The target is phosphopantetheine adenylyltransferase from Alphaproteobacteria.

Target sequence: MMIVRPIISRTWMMSKCFFPGSFDPFTLGHQNIIEKVSTITDHLVVGIGNHHDKNSLLDIKIREKLIRESVEALVTKNLKIDIVQFDCLLIDAARKNNCNLIVRGIRDTSDLNYELRMYNTNRKMSNNIETFFMATDNNLNHISSSLVRQIYKLGGQIDTLVPSTVNKYLITNINSITKNV

Starting minibinder: GMRFDIERVDAESGQTLPRIEINLDEDDPEPDAVVIFPGLSDENYDALRALADAGDADAALDLFRQILAQ

Co-folded model of the target and the binder:
């Protein structure tokens, strides 16, 4: 006897969320935000900013590859993750990607103060796009891309600051990434 | 033990209202996620707070997702 069960699903009209950053490199703090945002959206667009920064550690294509590898497991948990590059205003990038939400990670009060100033500047230009902030776990609040870059250039260990795929790439390619001077 | 907190922060003054604590299981002393949402209206804050205070955590989270989907 075959039992046919009805498919009962709860359909959410969840907003598509934009997560912008330079991700130079992608860190455990960034991964932590992506893990948390799955509680409020089923579709995340990670936006890699390309704002003519000549001092970047990693080429933008490498940043994209490392993010994709680092978040691969999260895609299998009913969270769709797209990765895009942008060189326009953050609000325009969100709009181009049909995102109703922008999420920003915060680690401390300094981040919150900065993000609130940017929020006030942007909200006059945001038609139906809302910004919210998500706090990193307390044990990850010390992590930033700039800290990772600083420690890495000095030859320090970064394995506790970045995902394993990012760590492996940075270790393997240290000579080509860290030029002499 | 999943706990999801929502904090309303006034974008101009930095002032906050009491956190809305959404406990989907037993009361958890630490949140698994903290969301700060400056665009949360007074009406929506009050509605979310009322559901969370009544212990209707599933309804509170559902309402929050609906507010974000506007």
């Amino acid at each position: 006897m075959m039992i046919v069960r009805p498919i009962i699903s709860r359909t959410w009209m969840m907003s598509k969320c934009f997560f912008p950053g330079s991700f130079d490199p992608f860190t455990l703090g960034h991964q932590n935000i992506i893990e948390k945002v799955s509680t409020i959206t089923d579709h995340l667009v990670v936006g890699i900013g390309n704002h003519h920064d000549k001092n970047s550690l990693l080429d933008i294509k490498i940043r994209e590859k490392l993010i994709r590898e680092s978040v691969e497991a999260l895609v299998t948990k009913n969270l769709k993750i797209d990765i895009v590059q942008f060189d326009c205003l953050l609000i325009d990038a969100a709009r181009k990607n049909n995102c109703n939400l922008i999420v920003r990670g915060i680690r401390d009060t300094s981040d919150l103060n900065y993000e609130l100033r940017m929020y006030n500047t942007n909200r006059k230009m945001s038609n139906n796009i809302e910004t919210f902030f998500m706090a990193t776990d307390n044990n990850l609040n010390h992590i930033s891309s700039s800290l990772v870059r600083q420690i890495y250039k000095l030859g320090g260990q970064i394995d506790t600051l970045v995902p394993s795929t990012v760590n492996k790439y940075l270790i393997t390619n240290i000579n080509s990434i860290t030029k002499n001077v | 033990g999943m706990r999801f907190d929502i904090e309303r922060v006034d974008a101009e003054s930095g002032q906050t209202l009491p956190r809305i604590e959404i406990n989907l299981d037993e009361d958890d002393p630490e949140p698994d996620a903290v969301v700060i949402f400056p665009g949360l209206s007074d009406e929506n804050y009050d509605a979310l707070r009322a559901l969370a205070d009544a212990g209707d955590a599933d309804a509170a989270l559902d309402l929050f997702r609906q507010i974000l989907a506007q």

All structures and binding outcomes here are computed, and none has been measured.

## Candidate 1

What follows from D to M at position 62 and L to I at position 68, both in the binder's second helix?

Prediction: It ranks worse than the starting design, which remains the reference. I68 keeps the leucine's contacts with target S15, I40 and L101 and adds N100 and F132, while M62 grazes target I7. Binder V9 loses target L116, but neither edit can be singled out.

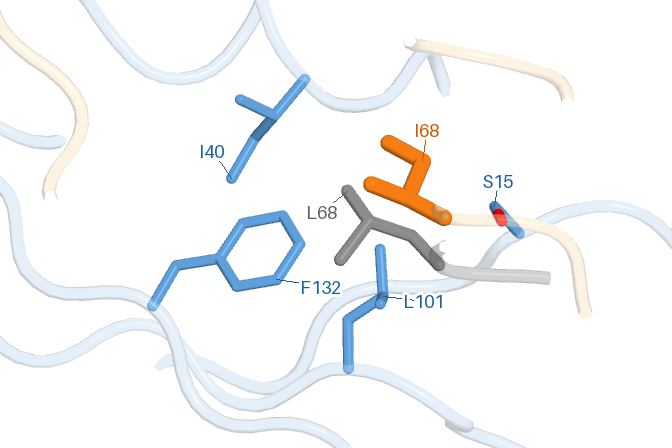
L to I at position 68 beside target S15, I40, L101 and F132, with the old side chain gray, the new one orange and target residues blue. Each close-up shows one of several predicted models, with close polar atoms joined by dashes; the description keeps to bonds found in a majority of the models.

## Candidate 2

What about two binder loop edits, D to N at position 32 and G to L at position 39?

Prediction: Predicted binding is greatly reduced, and no reliable pose emerges. In the reference, the backbones of D32 and G39 hydrogen-bond to target K36 and Y119, respectively. Leucine may crowd a spot suited to glycine, though the edits are not separated.

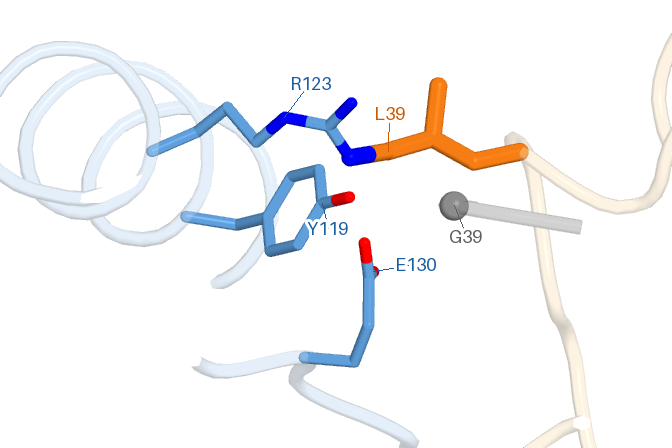
G to L at position 39, with target Y119, R123 and E130.

## Candidate 3

How does G to F at position 39 fare alone?

Prediction: The candidate ranks far worse. Its placement is too uncertain to read contacts from. Glycine's small size and backbone freedom may be what lets this loop approach target Y119.

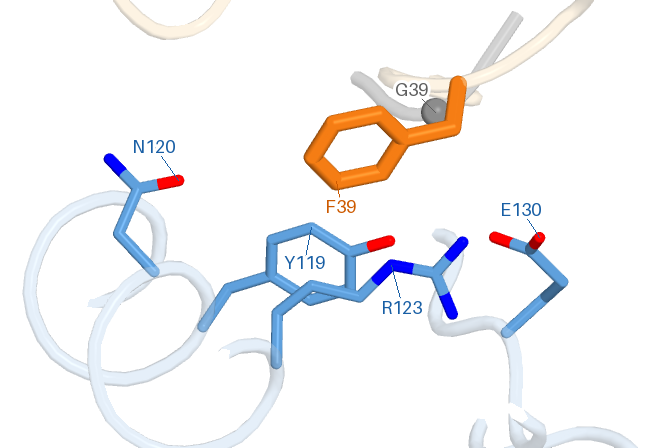
G to F at position 39, with target Y119, N120, R123 and E130.

## Candidate 4

What comes of A to L at position 11, in the first strand, with F to W at position 64, in the second helix?

Prediction: Predicted binding is essentially unchanged, and the reference stays. The pose shifts, with residue 11 trading target Y119 and N120 for L112. F64 rested against target I40, whereas W64 only brushes T39. Gains elsewhere, such as binder L17 against target L116, may offset the losses.

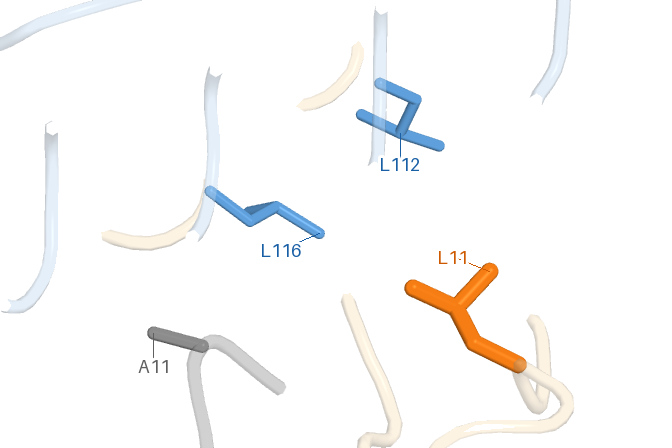
A to L at position 11, with target L112 and L116 and the old binder laid onto the new pose.

## Candidate 5

Where does A to L at position 33, in the third strand, leave the design?

Prediction: It ranks worse. Leucine keeps alanine's contact with target K36 and adds T39 and M134, which binder V35 also reaches. These added contacts do not explain the decline.

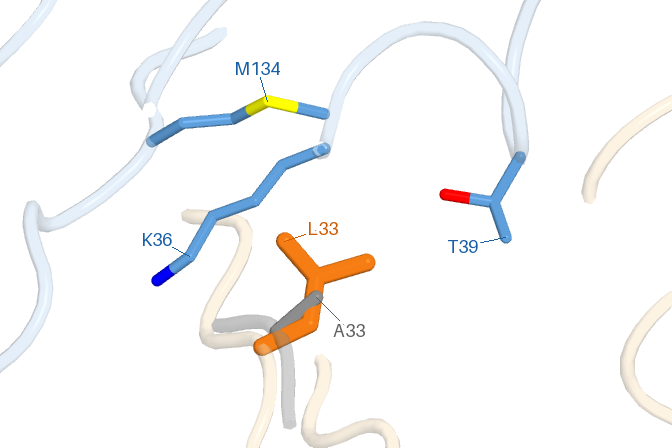
A to L at position 33, with target K36, T39 and M134.

## Candidate 6

What happens with F to Y at position 4, in the first strand, and L to E at position 68?

Prediction: The ranking is far worse, with no dependable pose. Both original side chains lie against target I40, and L68 also meets L101. A hydroxyl or a charge could be costly on this nonpolar patch, and either edit may be responsible.

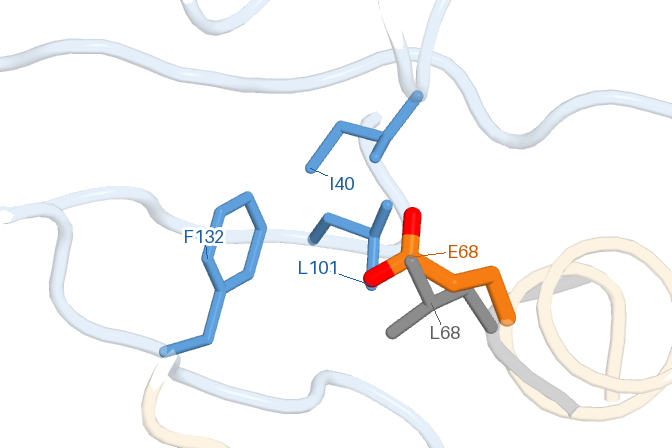
L to E at position 68, laid onto the earlier pose, with target I40, L101 and F132.

## Candidate 7

How do A to T at position 33 and D to E at position 62 fare together?

Prediction: Predicted binding is improved, and this becomes the reference, carrying both edits forward. T33 lightly touches target K36 and M134, and E62 reaches toward target I8, where aspartate had no stable contact. Binder V35 gains target M134, while V9 loses L116. Threonine's branched side chain generally suits strands, but neither edit is tested alone.

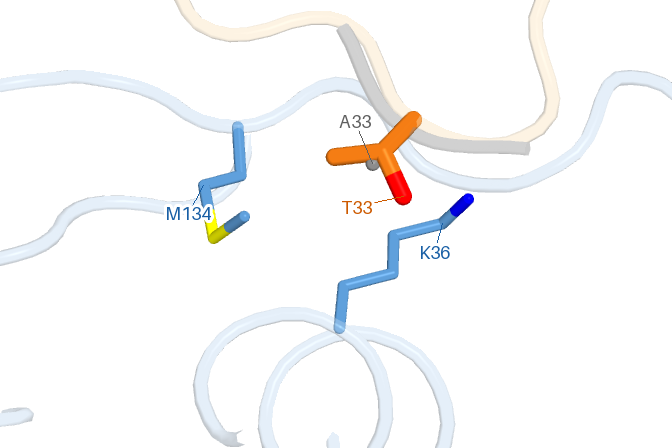
A to T at position 33, with target K36 and M134.

## Candidate 8

What is the effect of Q to M at position 66, in the second helix?

Prediction: It ranks far worse and yields no trustworthy pose. Q66 lies against target I8 in the reference. Methionine removes a polar amide, but the contacts leave so large a drop unexplained.

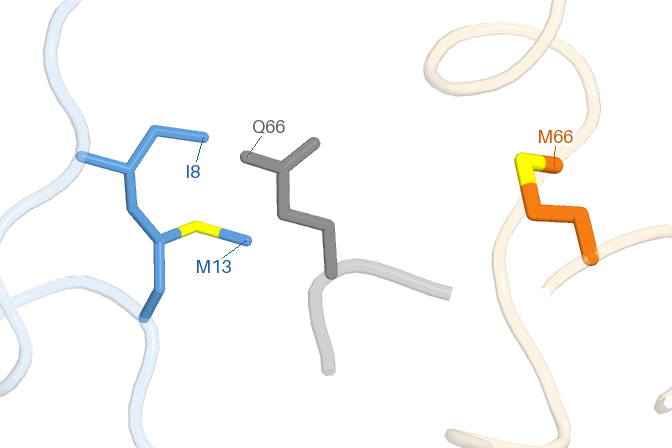
Q to M at position 66, laid onto the earlier pose, with target I8 and M13.

## Candidate 9

What does D to K at position 32 do?

Prediction: Predicted binding is reduced. The backbone hydrogen bond to target K36 gives way to glancing contact with K36 and D137. A positive charge may be less welcome near the target's lysine.

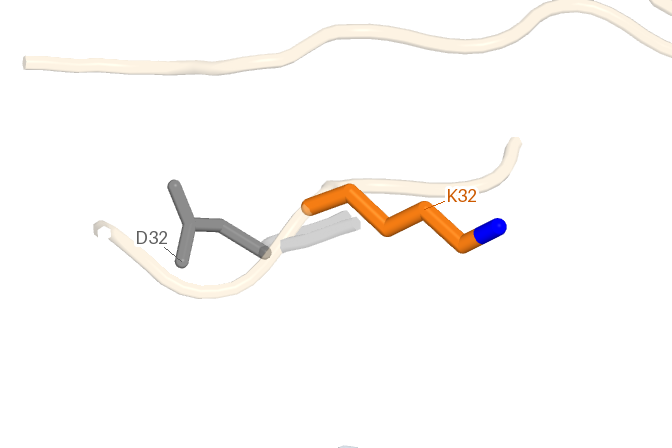
D to K at position 32, with no target residue close enough to draw.

## Candidate 10

What if D to K at position 32 accompanies G to F at position 39?

Prediction: The pair ranks far worse. K32 keeps the backbone bond to target K36 here. G39 skims target Y119 and E130 in the reference, whereas F39 skims Y119 and R123. Neighboring binder F37 loses E130, suggesting a disturbed loop.

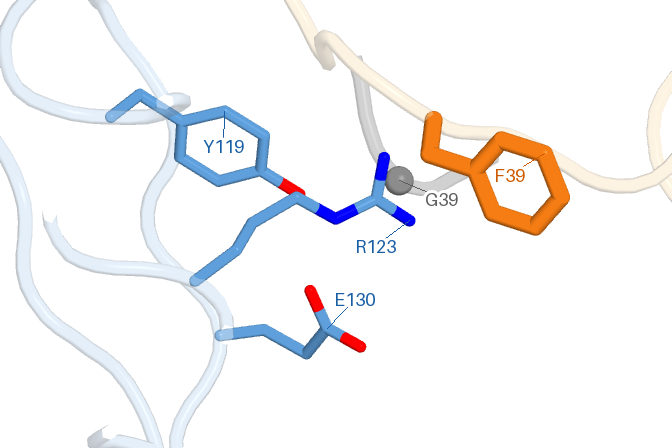
G to F at position 39, with target Y119, R123 and E130.

## Candidate 11

How does G to F at position 39 fare alone on the current reference?

Prediction: Predicted binding is sharply reduced. Glycine's light contacts with target Y119 and E130 give way to an uncertain pose, so this edit is damaging even without K32.

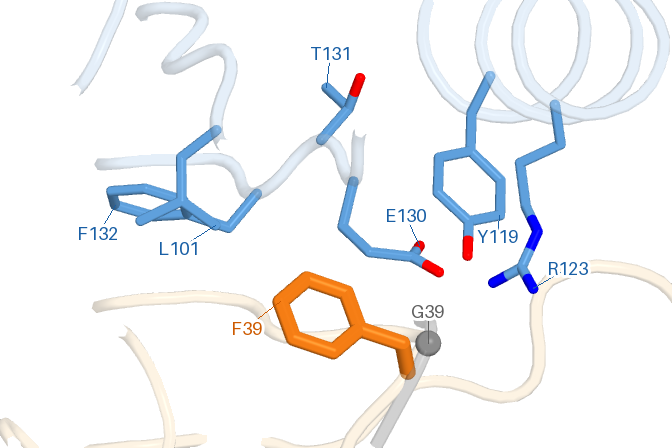
G to F at position 39, with target residues including Y119, R123 and E130.

## Candidate 12

What follows from S to D at position 13, in the loop after the first strand?

Prediction: This ranks better and becomes the reference, adding D13 to T33 and E62. Serine had no lasting target contact, and aspartate only grazes N120. Binder E12 now hydrogen-bonds to target N113 and binder L17 meets L116, while A11 loses Y119 and N120, and F4 loses I40. The benefit may therefore come indirectly, from resettling the loop.

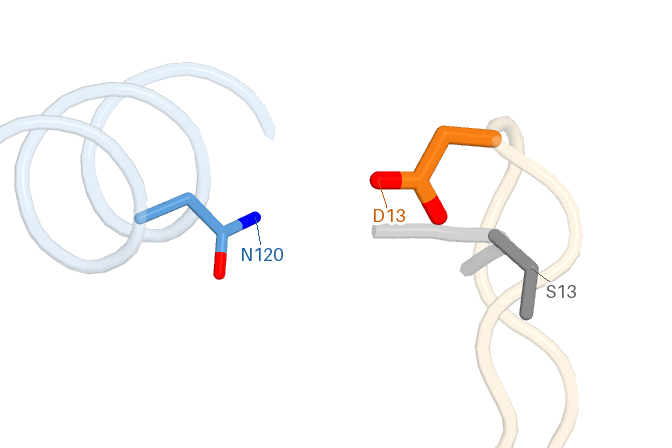
S to D at position 13, with target N120.

## Candidate 13

What about G to F at position 39 with D to A at position 46, in the first helix?

Prediction: The result ranks worse. F39 presses against target E130, while residue 46 has no stable target contact in either form. Binder L24 loses target T39 and R65 loses its packing with I40, hinting that fitting the ring costs contacts elsewhere.

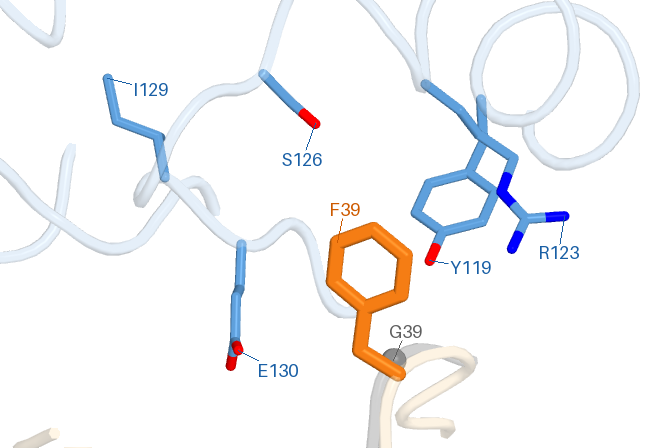
G to F at position 39, with target residues including Y119, R123 and E130.

## Candidate 14

How do D to K at position 32 and G to F at position 39 fare with D13 present?

Prediction: Predicted binding is greatly reduced. K32 retains the bond to target K36, and F39 lies across target E130, T131 and F132. Binder R65 and A69 gain target M14, but L24, P31 and R65 lose their packing with T39, D137 and I40, respectively.

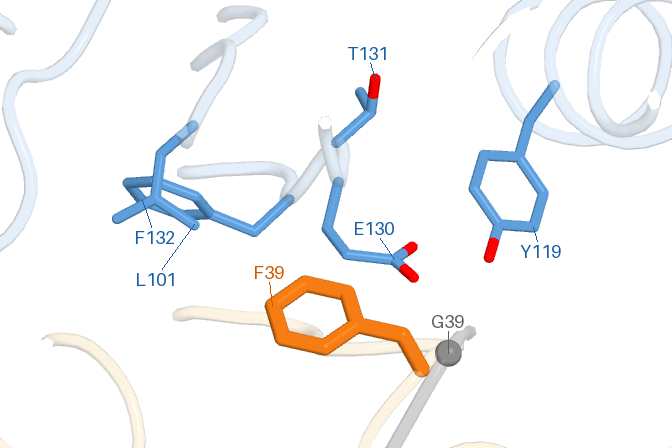
G to F at position 39, with target residues including E130, T131 and F132.

## Candidate 15

What comes of D to T at position 5, in the first strand, with D to K at position 32?

Prediction: It ranks about level, so the reference stays. Residue 5 makes no sustained target contact before or after. K32 preserves the backbone bond to target K36, which may matter more than its charge, and binder L68 gains a backbone bond to target N100.

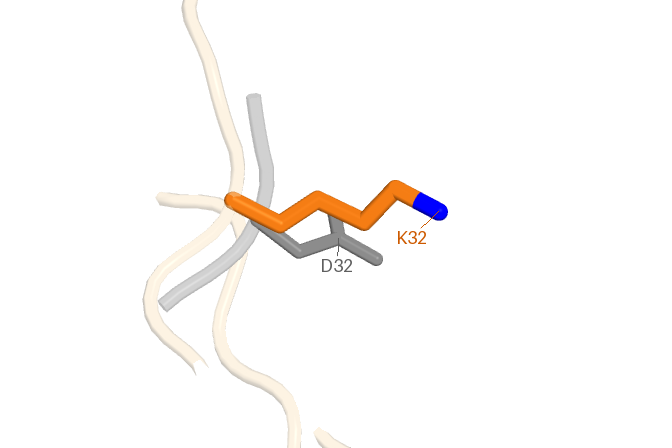
D to K at position 32, with no target residue near enough to show.

## Candidate 16

What does G to F at position 39 do as the sole edit to this reference?

Prediction: It ranks worse. The ring again covers target E130, T131 and F132, but binder F37 loses E130, and the L24 and R65 packing with target T39 and I40 disappears. The ring seems to compete with existing contacts.

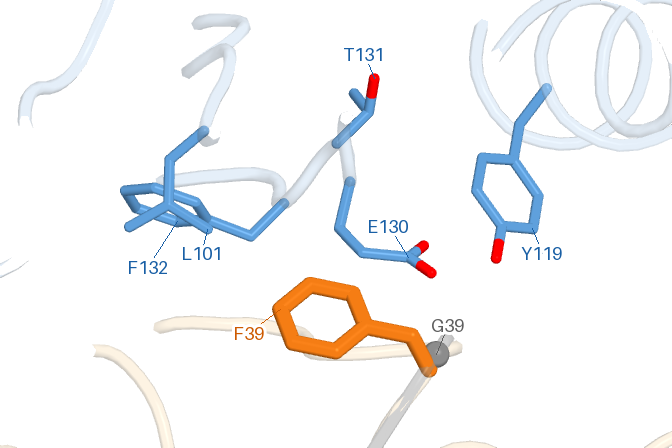
G to F at position 39, with target L101, Y119, E130, T131 and F132.

## Candidate 17

How does I to V at position 36, in the third strand, compare?

Prediction: Predicted binding is about unchanged, and the edit is not kept. Valine preserves the backbone pairing and side-chain contact with target F133 but no longer reaches L112. Binder P38 gains target L116, perhaps compensating.

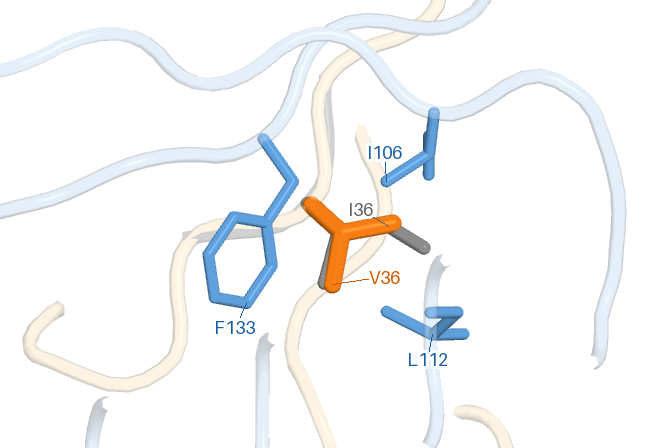
I to V at position 36, with target I106, L112 and F133.

## Candidate 18

What happens with P to V at position 38, in the loop after that strand?

Prediction: The candidate ranks far worse. Proline nestles against target Y119 and F133, while valine keeps only Y119. Binder L24 and P31 also lose target T39 and D137. Proline's rigid ring probably both shapes the loop and fits the aromatic pair.

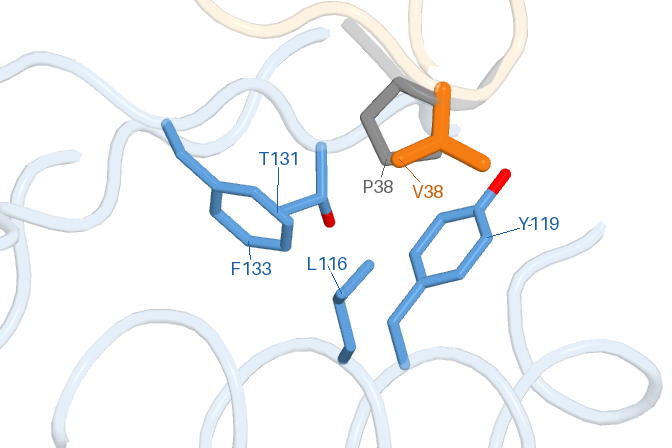
P to V at position 38, with target L116, Y119, T131 and F133.

## What the predictions favor

Candidate 12 is the best overall, ranking far better than the start with a confidently predicted interface. It carries S to D at position 13, A to T at position 33 and D to E at position 62.

Final sequence: GMRFDIERVDAEDGQTLPRIEINLDEDDPEPDTVVIFPGLSDENYDALRALADAGDADAALELFRQILAQ

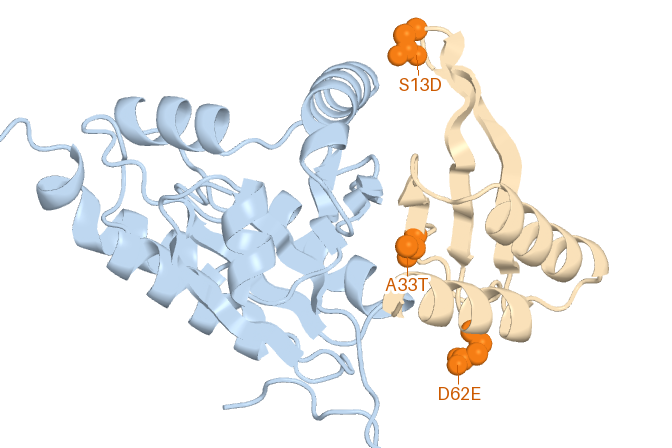
The final complex, with the target pale blue, the binder pale orange and side chains that differ from the start as orange spheres.

The predictions favor a binder strand pairing with the target's, through backbone bonds from V34 to target A135 and I36 to target F133. Nonpolar V35 and F37 cover target F132, and position 36 accepts isoleucine or valine. Proline at 38 and glycine at 39 suit the following loop.

On the binder's second helix, hydrophobic F64 and L68 cover target I40, with L68 also meeting L101 and F132. Polar contacts complete the modelled interface: the D32 backbone bonds to target K36, T33 and R65 to target T39, and E12 to target N113, apparently helped by aspartate at 13.

The predictions argue against bulk at 39, valine at 38, leucine at 33 and methionine at 66. Lysine at 32 brings no gain, and charge at 68 is suspect, though tested only alongside another edit.